# Design review: a minibinder against an Actinomycetes PAS domain

An arginine marks this site, sitting in a target loop a few residues from an aspartate, so that a binder meets both charges at close quarters. The target is a PAS domain S-box protein from an Actinomycetes bacterium, possibly just one domain of it, and the binder is a helical miniprotein of 91 residues. All structures and effects described here come from a prediction model and may not reflect real binding.

Target sequence: MTAAASRGEPMLQMTLLGEAVEHAPVGVFVFDEQGRYVAANAYACEQLGYTRDELLELRIGELAVSKPEALQEYERVVKGEDTDGVTQARRKDGSVVELRFRARETTIAGMTFYIGIAWAEDAAS

Starting binder: SEDLRRDVEYLAERMSPPDAIAYLKMKLSVAKYLLRLYKRRLKKADEEDDDDDDDDDDDTEEEKARMRAQIRVLKEKIEILEEAIRRLEAQ

Predicted structure:
């Protein structure tokens, strides 16, 4: 490595990825072991019709149309399984969107969290 | 906590002190944000408990206990990060 040339580069990569993820064309969110949101990108907020501050007051399963199914998937992720599924979420305005999602365990600040990615299936098909 | 201490030692061995300090300060900022978030959640849970139309809801008390445990862990990790930064700044 050219240590003199790489000063600060890992931090720059983290910052660059953070900016990119904020505007990614999919919903990206982080939740804790109780399913509470601790982070959400702009797409997730727009897709669900909530501001970020509003989402931070909610749990992942509160927006699901079928709460038993959402709880079941949440429990699998917490037990360490990667998930890949489809769910129906209720937006703030009451409308429903069908979302494909994936979620897995991640580590932030030395603590266990869970990252999720969700996107709407193409409704125009 | 052991994973965090190991990560701090690994970074200190692989990065210049200024780069390691900057990286650890970023992690510290995130940990402090999470601490404020959980403290705010606990305060809200206590305020809703004062609504007093409850039975002794075991789920609510278990939830508050989990938040208190999370806060304790975050405080511990913050101490580890602050100590690591101080050590590097002393070099």
């Amino acid at each position: 490595m050219t240590a003199a040339a790489s000063r600060g580069e890992p931090m720059l990569q983290m910052t660059l990825l953070g900016e990119a993820v904020e505007h990614a064309p999919v919903g990206v969110f982080v939740f804790d072991e109780q399913g509470r949101y601790v982070a959400a990108n702009a797409y997730a907020c727009e897709q669900l019709g909530y501001t970020r501050d509003e989402l931070l007051e909610l749990r992942i399963g509160e927006l699901a149309v079928s709460k038993p199914e959402a709880l079941q998937e949440y429990e699998r992720v917490v037990k360490g399984e990667d998930t890949d599924g489809v769910t129906q979420a209720r937006r703030k305005d009451g409308s429903v969107v069908e979302l494909r999602f994936r979620a897995r365990e991640t580590t932030i600040a030395g603590m266990t969290f869970y990252i999720g990615i969700a996107w709407a299936e193409d409704a125009a098909s | 906590s052991e994973d965090l201490r190991r990560d701090v030692e690994y970074l200190a061995e692989r990065m210049s002190p200024p780069d390691a300090i900057a990286y650890l300060k970023m992690k510290l900022s995130v940990a402090k944000y999470l601490l404020r978030l959980y403290k705010r959640r606990l305060k809200k849970a206590d305020e809703e408990d004062d609504d007093d139309d409850d039975d002794d809801d075991d789920d609510t008390e278990e939830e508050k206990a989990r938040m208190r445990a999370q806060i304790r862990v975050l405080k511990e990790k913050i101490e580890i990060l602050e100590e690591a930064i101080r050590r590097l700044e002393a070099q």

The arginine is target R36 and the aspartate is D32. Binder helix 2 runs past them and across the target's strand residues V38 and F113, with its first turns near M11 in a target helix. Binder helix 3 reaches target Q34, R36, R59 and the loop leading into M111. Each mutant is compared with the parent sequence, meaning the best design up to that point.

## The center of the site and its flanks

The first mutant is L34F/R41I/E63N. Binder L34 rests against target V38 and F113. Binder R41 forms a salt bridge with target D32, lies against the like-charged R36 and hydrogen bonds to the backbone of Y37 and L56, while binder E63 pairs with target R36 and R59. My read of the prediction is a large loss in affinity. The model cannot place the binder with confidence, so there are no new contacts to interpret. Crowding at position 34 and lost salt bridges are both plausible causes, but the mutations cannot be separated.

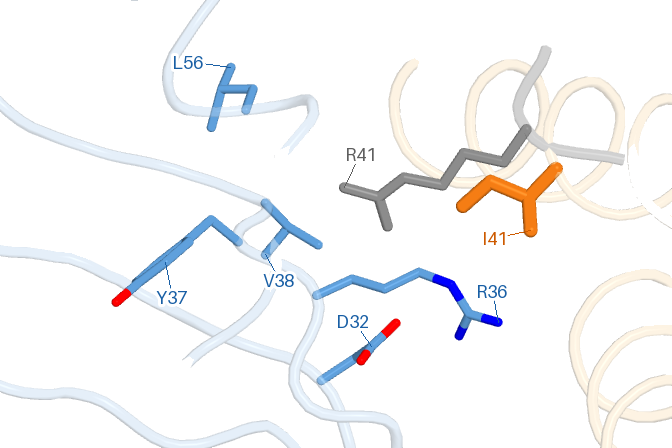
R41I beside target D32, R36, Y37, V38 and L56, with the old side chain in gray, the new one in orange and target residues in blue. Each close-up shows one of several predicted models, with close polar atoms joined by dashes; only those that persist from model to model count as bonds in the text.

D19F/V73I/K77V alters both flanks. Binder D19 touches target R7 and hydrogen bonds to the G8 backbone, V73 touches target M111, and K77 lies along target G110 and M111, bonding to the G110 backbone. Per the model, binding moves neither up nor down. F19 spreads over target S6, R7, G8 and M11, I73 stays on M111, and V77 meets A109. Binder Q70 also reaches M111. The added nonpolar contact may simply offset the lost hydrogen bonds.

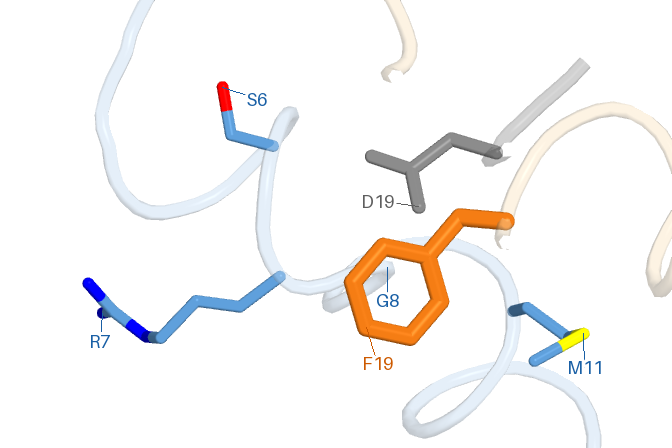
D19F with target S6, R7, G8 and M11.

Y38R replaces the binder tyrosine in helix 2 that hydrogen bonds to target D32. The model suggests that this leaves affinity lower than before, and it finds no reliable binding arrangement. An arginine facing an aspartate looks attractive on paper, but the rigid ring and its hydroxyl probably fit this spot in a way that a flexible, charged chain cannot.

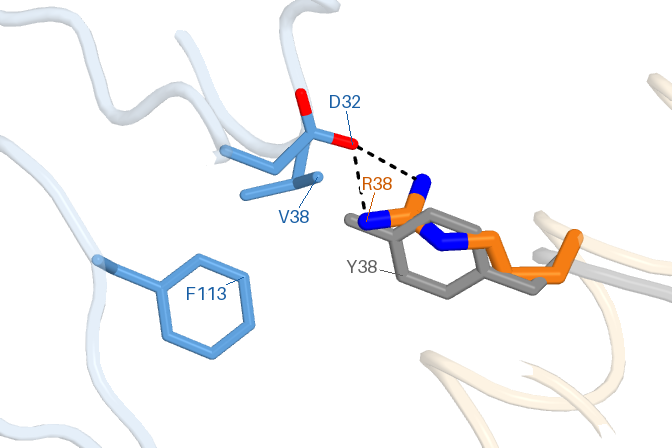
Y38R with target D32, V38 and F113.

R41Q removes the binder's salt bridge to target D32, along with the positive charge next to R36. My read is probably no real difference in predicted affinity. Q41 keeps the hydrogen bond to the target L56 backbone and adds one to E57. The salt bridge appears dispensable, perhaps because repulsion from R36 cancels much of its value.

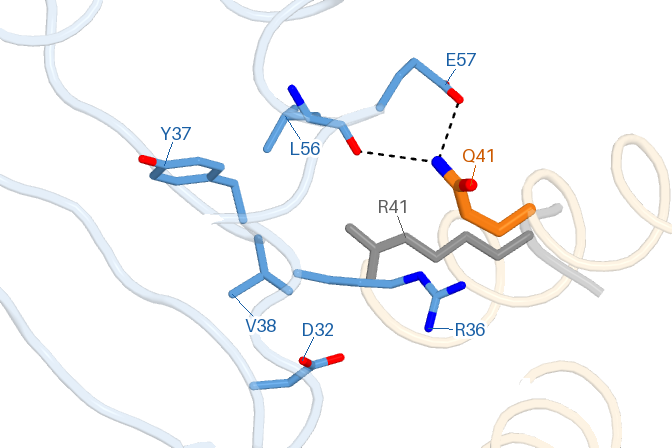
R41Q with target D32, R36, Y37, V38, L56 and E57.

Y23F takes the hydroxyl off a binder ring that lies against target M11 and M14. Per the model, binding holds steady relative to the parent sequence. F23 touches the same methionines, so the hydroxyl seems to contribute little. The parent sequence is still the starting design.

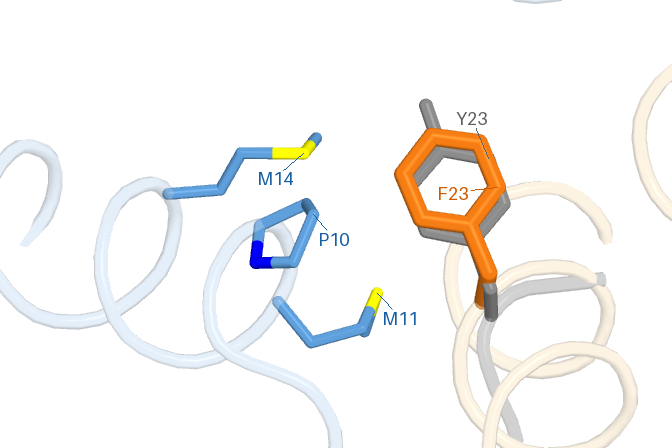
Y23F with target P10, M11 and M14.

## The R36 edge and the G110 loop

R41W puts a large aromatic side chain where the binder arginine bridges to target D32 and sits close to R36. The model suggests that affinity ends up higher than before. W41 lies against target R36 and V38 and keeps a hydrogen bond to the L56 backbone. An indole can stack with an arginine and cover a valine without bringing a competing charge. Since neutral glutamine makes no predicted difference, the gain likely depends on the ring as well as on removing the charge. R41W enters the parent sequence.

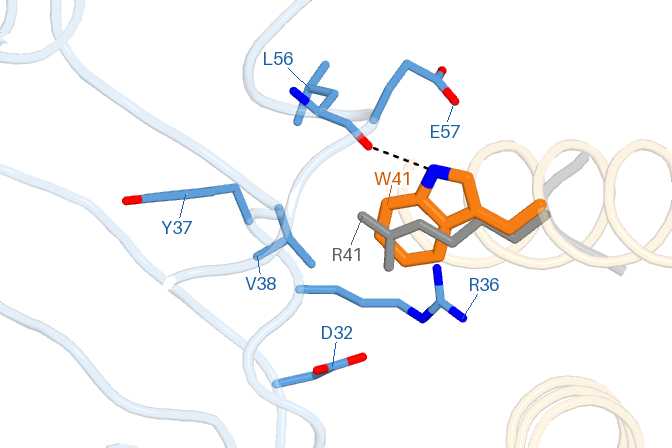
R41W with target D32, R36, Y37, V38, L56 and E57.

W41V exchanges that tryptophan, with its contacts to target R36, V38 and L56, for a small branched residue. My read is a probable loss in modelled affinity. Of those partners, V41 keeps only R36. Elsewhere, binder E63 settles against R36, and K77 gives up its bond to target G110 and touches A109. Hydrophobic character alone appears insufficient at position 41, where reach and hydrogen bonding probably matter too. W41 stays.

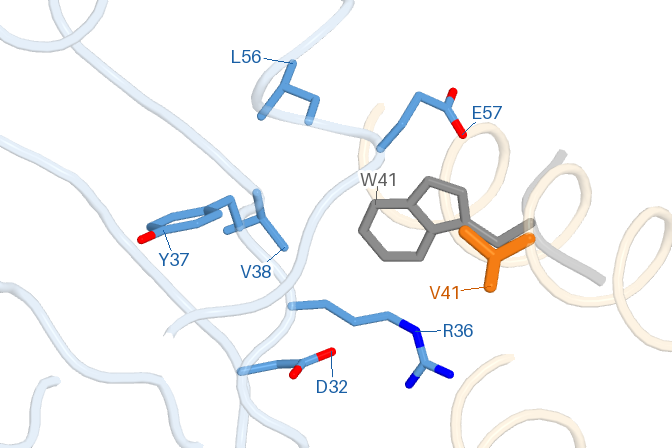
W41V with target D32, R36, Y37, V38, L56 and E57.

K77R changes the helix 3 lysine that lies along target G110 and M111 and bonds to the G110 backbone. Per the model, binding moves upward. R77 rests against target A109 instead, while binder Y38 and Q70 both gain contact with M111. Closer seating around that methionine may account for the gain. However, the earlier mutant containing K77V makes similar contacts at positions 70 and 77 with no predicted benefit, so the explanation is incomplete. K77R is carried forward.

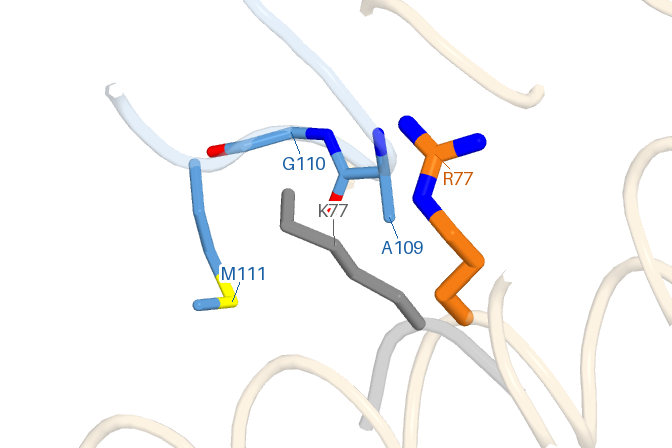
K77R with target A109, G110 and M111.

## The M11 helix and the strand surface

A22Q lengthens a small binder residue near the start of helix 2 that touches target M11. The model suggests that this leaves affinity where it was. Q22 still touches M11 and finds no partner for its amide, so the parent sequence keeps alanine.

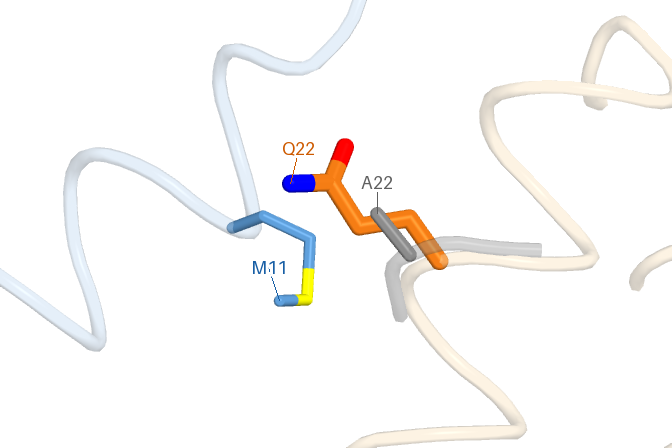
A22Q with target M11.

A22L places a nonpolar side chain at the same contact with target M11. My read is, again, no real difference in predicted affinity. L22 meets the methionine and nothing new. With alanine, glutamine and leucine faring alike, this position probably lies at an open edge where extra bulk earns little.

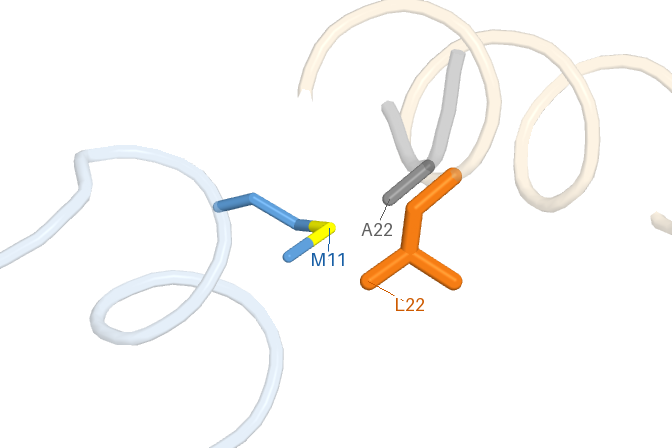
A22L with target M11.

L34R puts a charge in place of the binder leucine that covers target V38 and F113. Per the model, binding moves sharply downward. R34 forms a salt bridge with target E33 and still touches F113, but it leaves V38 and the whole binder shifts. Binder K27 and V30 move onto target A109, and V30 also meets M111. Meanwhile W41 loses V38, and Y38 and Q70 lose M111. The nonpolar patch likely cannot accommodate the charge, and the new salt bridge does not repay the disruption. L34 stays.

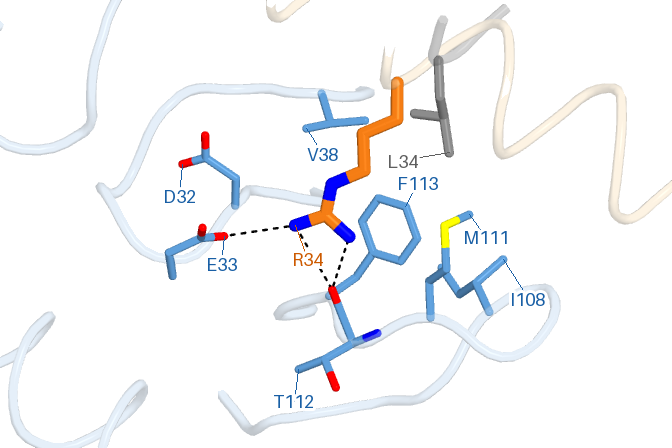
L34R with target D32, E33, V38, I108, M111, T112 and F113.

## The polar rim and the target's N-terminal end

E13R/M67D/Q70N spans two binder helices. E13, in helix 1, has no lasting target contact. In helix 3, M67 lies against target R36, and Q70 hydrogen bonds to target Q34 and touches M111. The model suggests that the set leaves affinity higher than before. D67 forms a salt bridge with R36, N70 keeps M111 but drops the Q34 bond, and R13 remains clear of the target. Binder V73 loses its contact with M111. Giving R36 a carboxylate partner is an appealing explanation, although no mutant isolates it. All three mutations join the parent sequence.

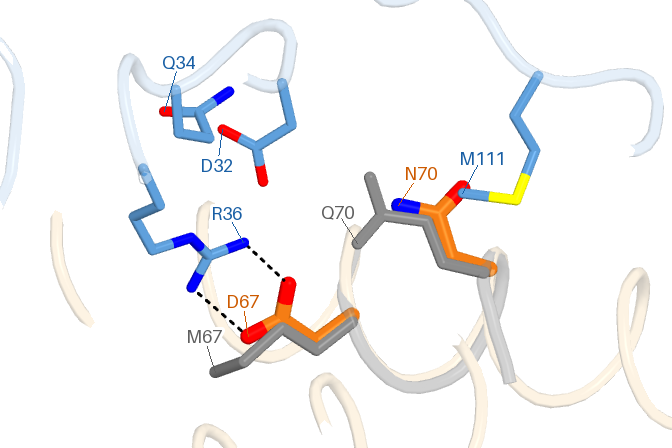
Q70N and M67D with target D32, Q34, R36 and M111.

R14I/Y33R/D67E changes three polar contacts. Binder R14 makes a backbone hydrogen bond to target R7 despite their like charges, Y33 bonds to the target V38 backbone, and D67 pairs with target R36. My read of the prediction is a large loss in affinity. I14 only grazes target A5, S6 and R7, and R33 just brushes L56, while E67 preserves the salt bridge. The lost hydrogen bonds are plausible causes, but no single mutation can be blamed, and none is kept.

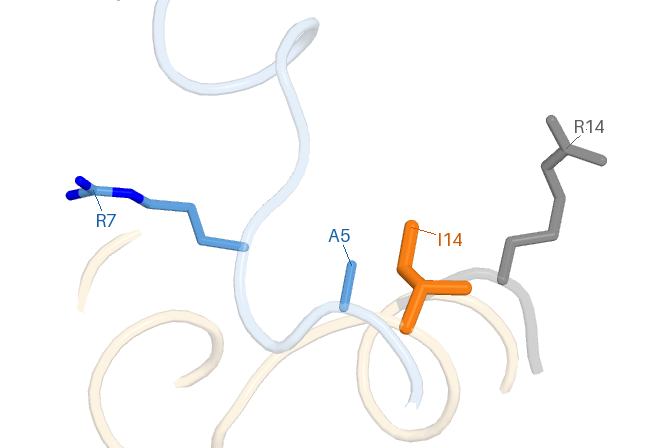
R14I with target A5 and R7.

M15S shortens a binder loop residue that leans on target R7. Per the model, binding is essentially unmoved. S15 has no persistent target contact, which suggests that the methionine's contact is peripheral. The parent sequence is unchanged.

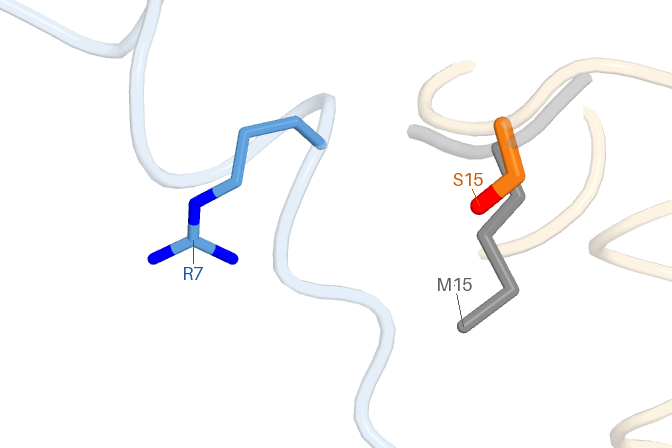
M15S with target R7.

In Y23F/E63H/R66S, the outgoing binder Y23 only skims target M11 and M14. Binder E63 touches target Q34 and forms salt bridges with R36 and R59, and R66 also touches Q34. The model suggests that affinity stays where it was. F23 sits against both methionines, H63 touches Q34 and hydrogen bonds to it through the backbone, and S66 hardly reaches it. Binder D67 gains a hydrogen bond to Q34. The E63 salt bridges seem replaceable here, possibly because D67 already serves R36. The set is not carried forward.

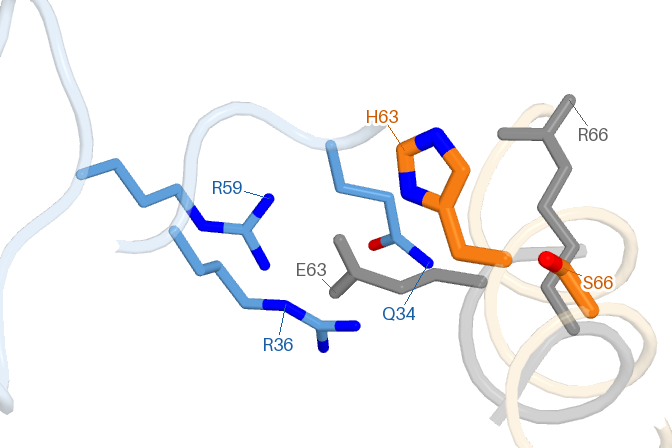
E63H and R66S with target Q34, R36 and R59.

## Helix 2 beside A109 and M11

A31H enlarges a binder alanine in helix 2 that has no regular contact with the target. My read is a probable gain in predicted affinity. H31 reaches target A109, and binder R77 gains a hydrogen bond to the A109 backbone. The ring likely fills unused space, so that helices 2 and 3 hold this loop together. A31H enters the parent sequence.

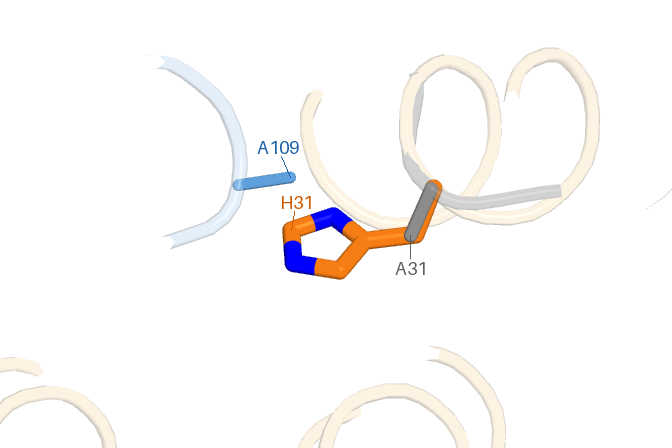
A31H with target A109.

Y23T trades the binder ring that touches target M11 for a small polar side chain. Per the model, binding moves neither up nor down. T23 keeps the M11 contact, and binder M26 picks up M11 as A22 loses it. Neighboring side chains seem able to share this flexible methionine, with no need for an aromatic residue. Y23 stays.

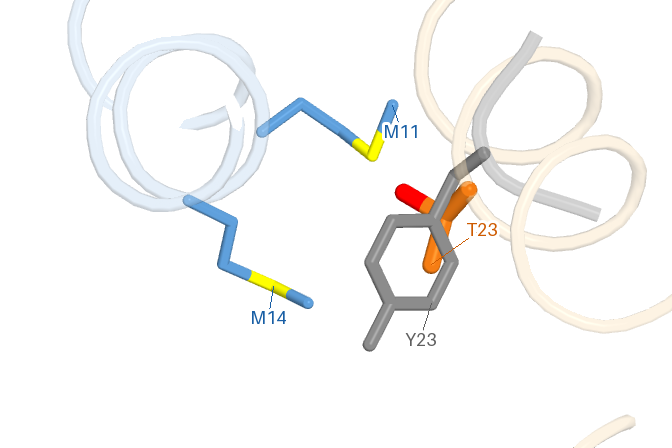
Y23T with target M11 and M14.

## The assembled interface

The best design overall is E13R/A31H/R41W/M67D/Q70N/K77R. It is predicted to bind far better than the starting design, and the model is confident in its interface.

Final binder: SEDLRRDVEYLARRMSPPDAIAYLKMKLSVHKYLLRLYKRWLKKADEEDDDDDDDDDDDTEEEKARDRANIRVLKERIEILEEAIRRLEAQ

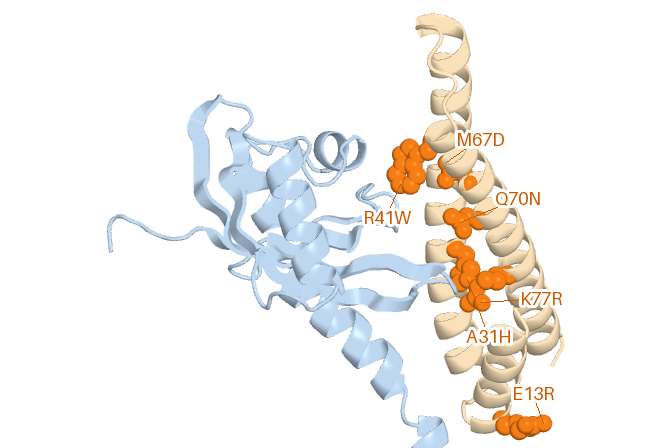
The whole final complex, with the target in pale blue, the binder in pale orange and the side chains that differ from the start as orange spheres.

## What this target wants

At the center, the predictions favor nonpolar cover for target V38 and F113, supplied by binder L34 and L37. They also favor tyrosine at binder position 38, bonding to target D32 and touching M111. At position 41 they favor tryptophan, which spans target R36 and V38, over arginine or valine.

Around target A109 and M111, the modelled preference is for side chains long enough to reach the loop: histidine at binder position 31 and arginine at 77, with N70 and L74 against the methionine. On the polar rim, the favored design pairs binder D67 with target R36, E63 with R59, and R40 and K44 with E57, and it keeps Y33 bonded to the V38 backbone. These rim contacts are not tested individually, so their support is weaker.

Binder positions 15, 22 and 23 are predicted to tolerate the changes tried without gaining from them. The predictions argue against shrinking W41 to valine and against arginine at binder positions 34 or 38, even with an acidic target residue nearby.